A tryptophan on a loop is the landmark of this binding site, with a tyrosine and two acidic residues on a helix beside it. The target is a two-component system CheB/CheR fusion protein from Duganella, possibly just one domain of it, and the binder is a nanobody of 120 residues.

Target sequence: MASAKQVLVVDDNVDVVESLSALLQCHGYETAAAHNGYEACDWVKDAMPKAIIMDLGMPWMDGFGAVRAIRRMPGAQSLPIIALTGSADRDSVKKAVAAGFTQHFSKPLNFDHLNSYLASLS

Starting nanobody: QVQLVESGGGVVQPGRSLRLSCAASGFTSDNYPMGWYRQAPGKQRELVASIYSRNDMTNYADSVKGRFTISRDNSKNTMYLQMNSLKPEDTAVYYCATNIVTRNRWTDYWGQGTQVTVSS

Computed backbone of the complex, before any changes:
Amino acid sequence: MASAKQVLVVDDNVDVVESLSALLQCHGYETAAAHNGYEACDWVKDAMPKAIIMDLGMPWMDGFGAVRAIRRMPGAQSLPIIALTGSADRDSVKKAVAAGFTQHFSKPLNFDHLNSYLASLS
Amino acid sequence: QVQLVESGGGVVQPGRSLRLSCAASGFTSDNYPMGWYRQAPGKQRELVASIYSRNDMTNYADSVKGRFTISRDNSKNTMYLQMNSLKPEDTAVYYCATNIVTRNRWTDYWGQGTQVTVSS
Repeated sequence: MASAKQVLVVDDNVDVVESLSALLQCHGYETAAAHNGYEACDWVKDAMPKAIIMDLGMPWMDGFGAVRAIRRMPGAQSLPIIALTGSADRDSVKKAVAAGFTQHFSKPLNFDHLNSYLASLS
Repeated sequence: QVQLVESGGGVVQPGRSLRLSCAASGFTSDNYPMGWYRQAPGKQRELVASIYSRNDMTNYADSVKGRFTISRDNSKNTMYLQMNSLKPEDTAVYYCATNIVTRNRWTDYWGQGTQVTVSS
């Protein structure tokens, strides 16, 4: 099975990044890691991932700031960017969609739902 | 040895300005995000502004946009926060902070804090 472009996992919690990356790798994805919004922007500037999975609550630059910055980059307009939220309230979801996220999942993450979504991407 | 040293705090009247400085040593500050956090009595610490010189990006809390400006002088390895149009609600201890990798681990570093008091 040929490798797809990498899935970028963005979270300031190292344990979350390591755990989610391991699960993704077990399902055939190559992964990359960033631990804040600035690092995520740097990564996308250098390479275009298959998708980004990004926590909203991060230091220095939160996920809203990061997605807005990424959407201004050449080639990133249709990039799948998935929000991980600690809250499922409607205002948080509306803000994520308005900011440019393509999908959201609440914590704690149901990996089967995330994987089904990722599998639907070409 | 990573060190962050804040200066420039003080007591000022509403509407006045202050400039905070954060002298950094022990790392190349343009490779890592740096920022200002503040903590008012009885409140949680909150981000005020951050800067990432590697890609010239900055970020501000909504409550300070248009009034505060973060900047960096890489020749002095020093970060600044220009605080204009100060309000009583800006009263807090302001901390300079960064998060860098040492020995394959990400470590938070904080300065000692500098008090800013805005009162009539």

All the structures and outcomes here were predicted by computer, and none was checked in the lab. Residues are numbered sequentially along each chain, not by an antibody scheme.

At the start, the nanobody's P33, Y37, L47, S50, A97 and N99 surrounded the target's W60. Its CDR2 loop covered the target's Y38 and reached D42, while W106 in CDR3 rested against the target's H35 and E39. Each candidate was made from the best design so far, called the template, and compared with it.

M to I at position 57 was disfavored by the calculation. This CDR2 methionine had lain against the target's Y38 and C41, and with isoleucine the complex could not be modelled reliably. A shorter, branched side chain may follow that helix surface less well than a flexible one.

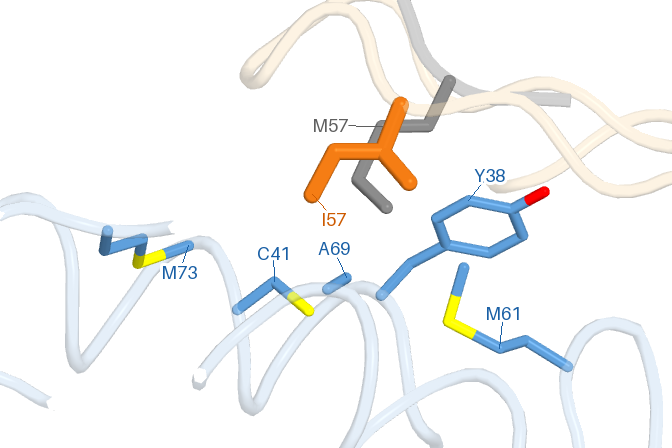
M to I at position 57 near the target's Y38, C41 and M61, with the old side chain gray, the new one orange and target residues blue. Throughout, dashed lines are the polar contacts of just the one model drawn; only those that persist from model to model count as bonds in the text.

I to V at position 51 made no real difference, so the template stayed. Both side chains only grazed the target's Y38, which probably explains why this CDR2 position could spare a carbon.

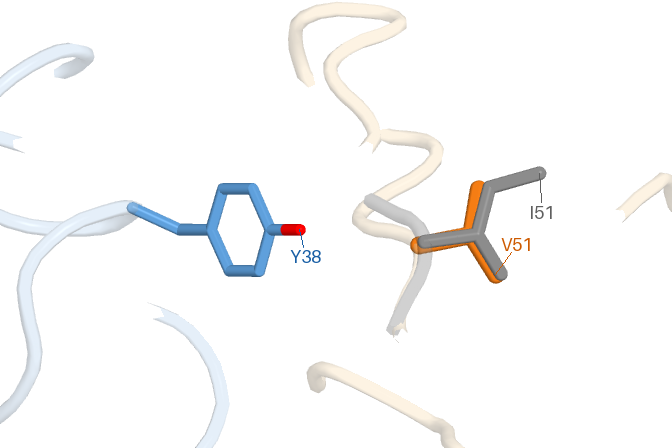
I to V at position 51, with the target's Y38.

The calculation strongly disfavored R to Y at position 54. The CDR2 arginine had formed a salt bridge with the target's D42, and the candidate had no dependable placement. Tyrosine is neutral and rigid, so it was probably a poor partner for that carboxylate.

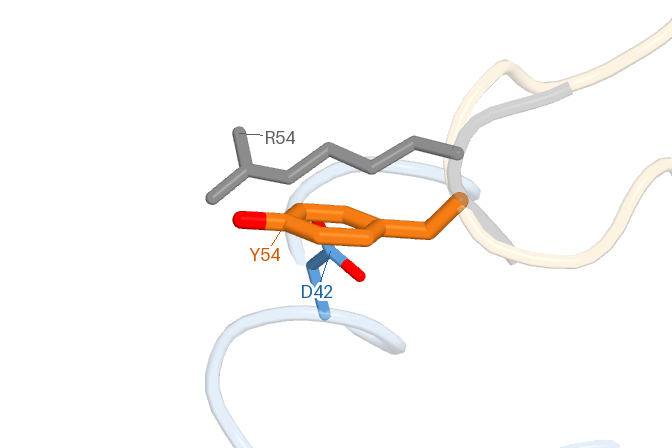
R to Y at position 54, overlaid on the template's pose beside the target's D42.

Together, I to F at position 51, N to Y at position 59 and N to L at position 99 were disfavored. The nanobody's N59 had hydrogen bonded to the target's Y38 and the backbone of W60, while its N99 touched that tryptophan. No clear binding arrangement emerged. Losing the polar side chain at 59 is a plausible cause, but the mutations were not separated.

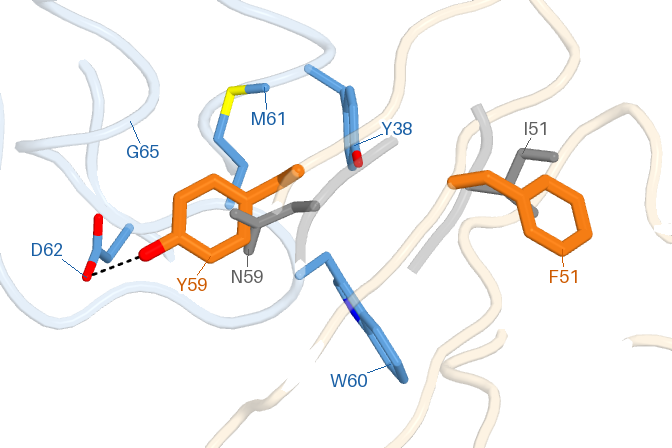
N to Y at position 59 and I to F at position 51, near the target's Y38, W60 and M61.

A candidate combining S to F at position 50, N to I at position 59 and W to R at position 106 was strongly disfavored. The small S50 in CDR2 had nestled against the target's Y38 and W60, hydrogen bonding to both. Phenylalanine may not fit there, although the other mutations also replaced interface residues, and the modelled complex was too uncertain to assign blame.

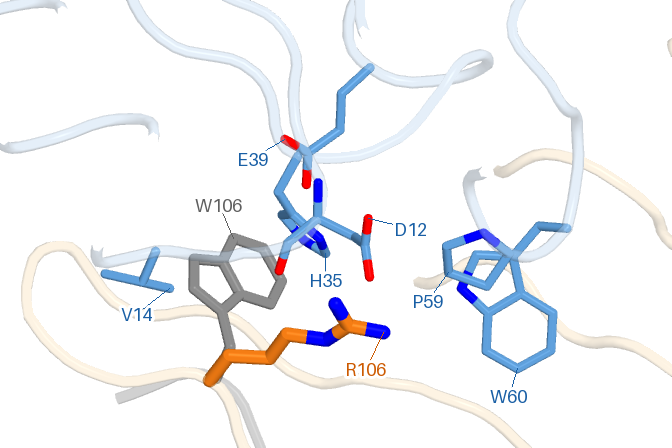
W to R at position 106, overlaid on the template's pose near the target's H35, E39 and W60.

N to G at position 99 was favored by the calculation and gave a new template. The CDR3 asparagine had pressed against the target's W60, whereas glycine hardly reached it. Elsewhere, the nanobody's M57 picked up a contact with the target's A69. Removing a polar amide from beside the large ring may have let the surfaces settle together more comfortably.

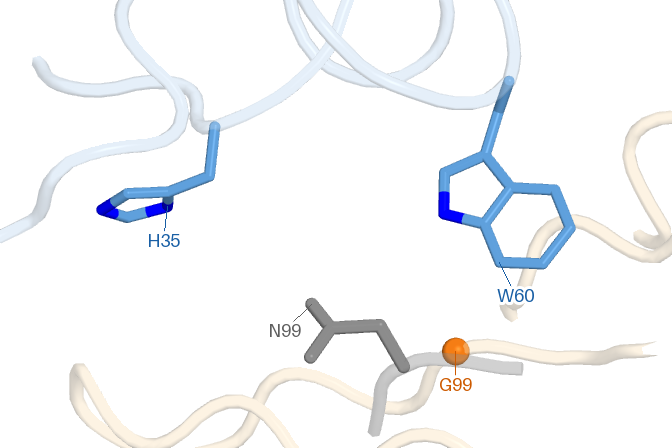
N to G at position 99, with the target's H35 and W60.

On this template, Y to F at position 52 was strongly disfavored. The CDR2 tyrosine had leaned on the target's Y38 and D42, and the phenylalanine version could not be placed with confidence. Only a hydroxyl distinguishes the two, which suggests that a polar tip matters beside the acidic D42.

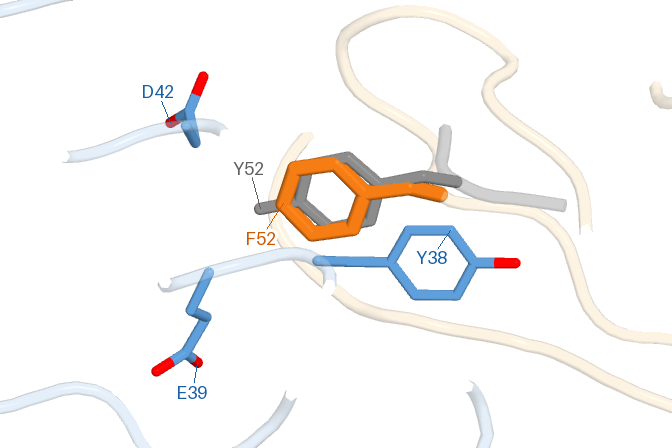
Y to F at position 52, with the target's Y38, E39 and D42.

The calculation was indifferent to R to K at position 54, and arginine stayed. Lysine preserved the salt bridge to the target's D42, so either positive side chain seemed to serve. The nanobody's Y52 lost its packing against the target's D42, as did its M57 against A69, at no evident cost.

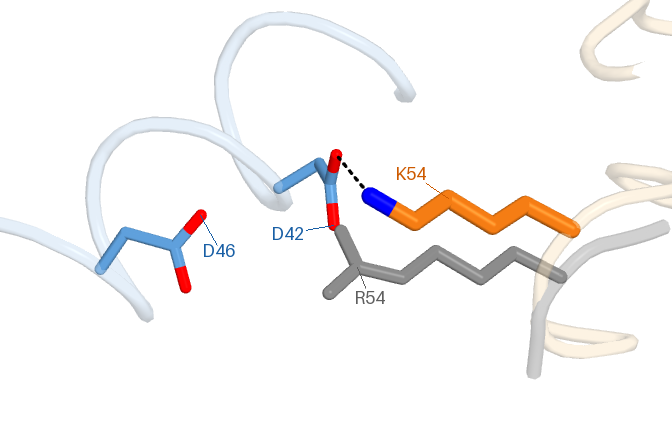
R to K at position 54, with the target's D42 and D46.

D to E at position 108 came out about level and was not kept. The CDR3 aspartate had merely brushed the target's W60, and glutamate made no lasting contact, as might be expected at the fringe of an interface.

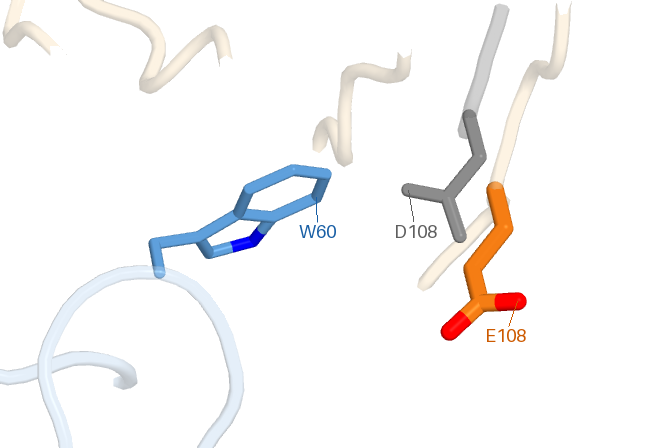
D to E at position 108, with the target's W60.

T to L at position 58 was disfavored. Old and new residues alike only skimmed the target's Y38 and M61 from CDR2. The nanobody's M57 lost touch with the target's A69, but that had been harmless in the lysine candidate, so the contacts do not explain this result.

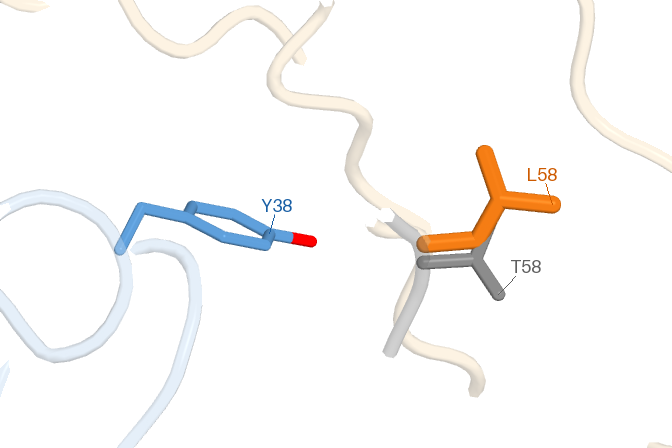
T to L at position 58, with the target's Y38.

The calculation heavily disfavored P to G at position 33. From CDR1, proline had touched both Y38 and W60 of the target, and with glycine no convincing complex formed in the model. The mutation presumably removed nonpolar surface that those rings rested on, and it may also have loosened the loop.

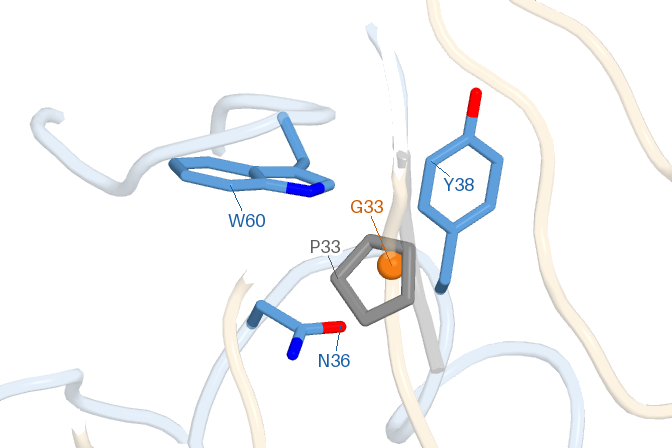
P to G at position 33, with the target's N36, Y38 and W60.

Combining I to Y at position 51, Y to G at position 52 and R to N at position 54 was strongly disfavored. CDR2 gave up both the ring that lay on the target's Y38 and the charge that paired with D42, and the nanobody's placement became uncertain. Either loss could have mattered, as could the added bulk at 51.

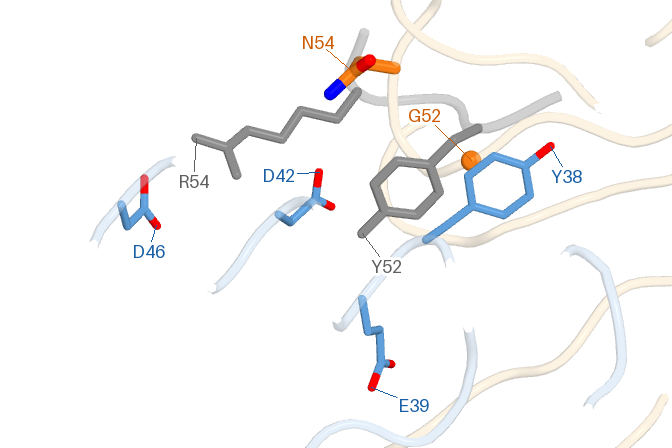
Y to G at position 52 and R to N at position 54, near the target's Y38, E39 and D42.

Y to L at position 52 was also heavily disfavored. No trustworthy arrangement replaced the tyrosine's contacts with the target's Y38 and D42. Leucine offers hydrophobic bulk without a ring or a hydroxyl, and that was apparently not enough.

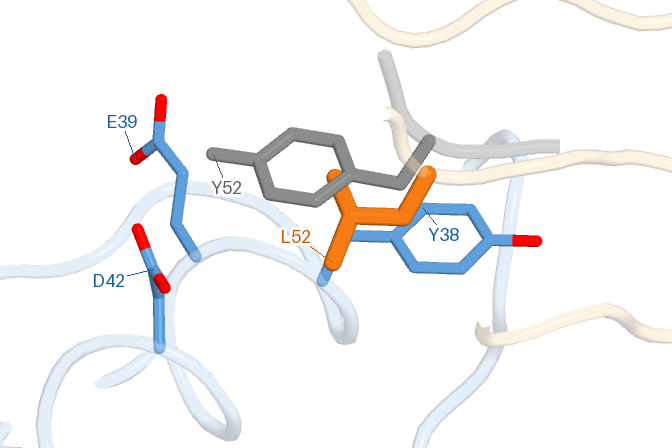
Y to L at position 52, overlaid on the template's pose near the target's Y38, E39 and D42.

P to I at position 33 was strongly favored, and this candidate became the template. Like proline, isoleucine touched the target's Y38 and W60, but its larger nonpolar side chain probably filled the space by the rings better, which fits glycine's poor showing. The nanobody's W106 also gained a hydrogen bond and packing with the target's E39. Meanwhile, its R54 and M57 stopped packing against the target's D42 and A69, respectively.

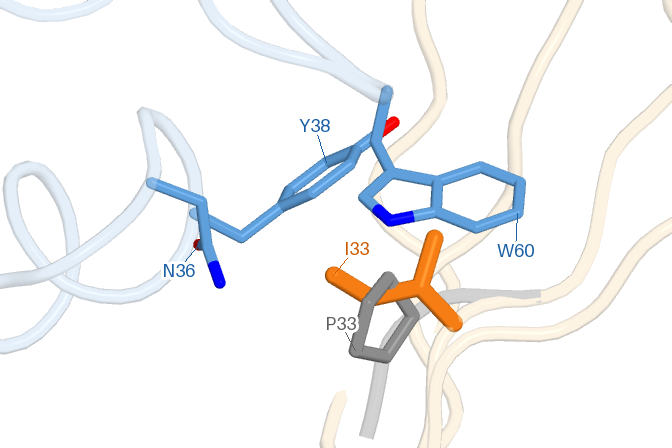
P to I at position 33, with the target's N36, Y38 and W60.

The calculation strongly disfavored Y to V at position 52. Valine still touched the target's Y38 but fell short of D42, and the nanobody's M57 lost a contact with the target's M61. Alongside the other replacements at 52, this suggests that the position needs tyrosine's reach and polar tip together.

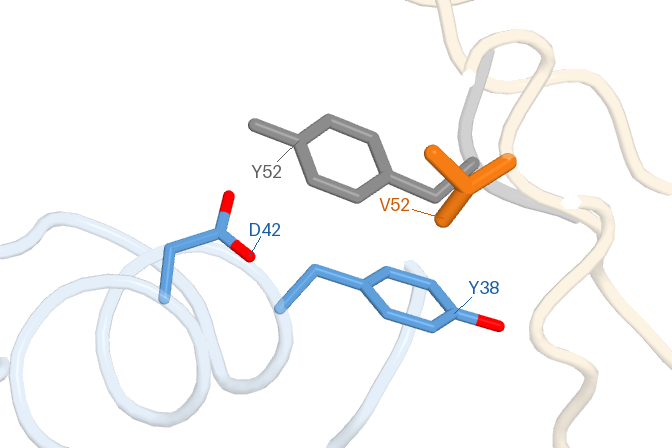
Y to V at position 52, with the target's Y38 and D42.

G to F at position 99 was disfavored by a wide margin. Glycine had sat at the very edge of the target's W60, and phenylalanine left the model without a reliable fit. A spot where even asparagine did worse than glycine probably had no room for a ring.

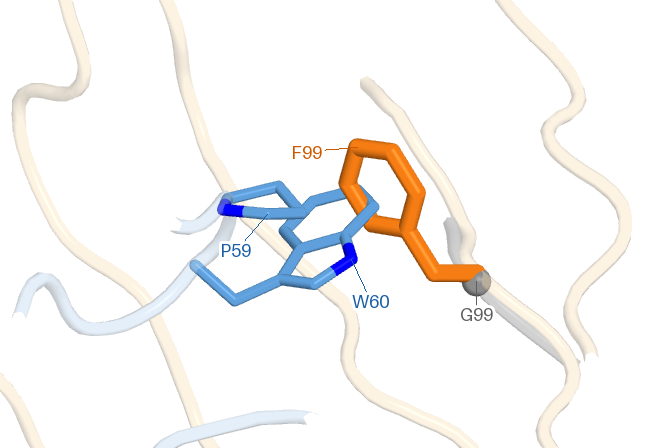
G to F at position 99, overlaid on the template's pose beside the target's P59 and W60.

Together, G to S at position 99, V to K at position 101 and N to G at position 104 were favored, and all three CDR3 mutations were kept. Serine restored packing against the target's W60 with a side chain smaller than asparagine. Lysine formed a salt bridge with the target's E39, where valine had made no consistent contact. Position 104 had no stable contact before or after. The new interactions are plausible contributors, but no mutation can be credited alone.

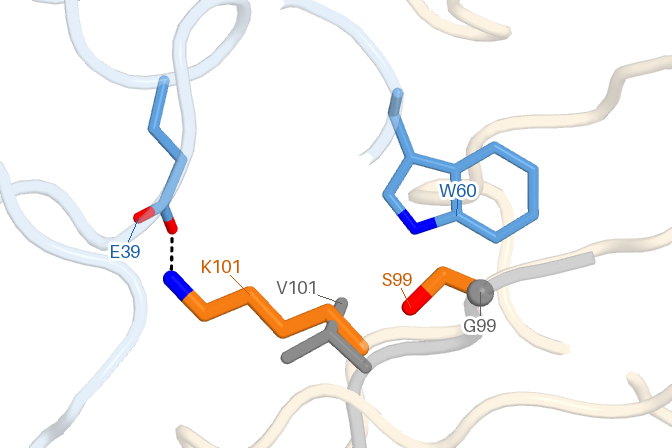
G to S at position 99 and V to K at position 101, with the target's E39 and W60.

That candidate was the best overall. It differed from the start by carrying I33, S99, K101 and G104, its interface was predicted with confidence, and the calculation strongly favored it over the starting nanobody.

Final nanobody: QVQLVESGGGVVQPGRSLRLSCAASGFTSDNYIMGWYRQAPGKQRELVASIYSRNDMTNYADSVKGRFTISRDNSKNTMYLQMNSLKPEDTAVYYCATSIKTRGRWTDYWGQGTQVTVSS

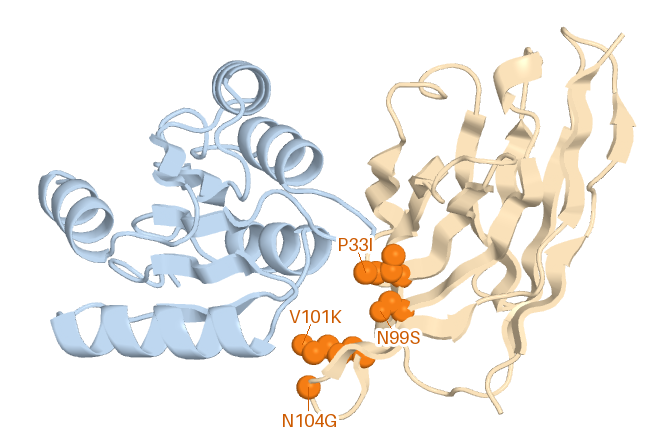
The whole final complex, with the target pale blue, the nanobody pale orange and side chains that differ from the start as orange spheres.

The predictions favor a binder that fits closely around the target's W60 and Y38. On the nanobody, that means a substantial nonpolar side chain such as isoleucine at 33, a small one such as glycine or serine at 99, tyrosine at 52 and a flexible methionine at 57. Its Y37, S50 and N59 supply hydrogen bonds to the backbone of the target's W60, while its L47 and A97 help enclose that residue.

Along the target's acidic helix, the predictions favor hydrogen bond donors and positive charge. In the final model, the nanobody's Y52 hydrogen bonded to the target's D42, and its W106 and K101 engaged E39. Arginine or lysine suited position 54, although it was no longer among the main contacts at the end. The changes to avoid are replacing the tyrosine at 52, putting glycine at 33, isoleucine at 57 or leucine at 58, and introducing an aromatic ring at 54 or 99.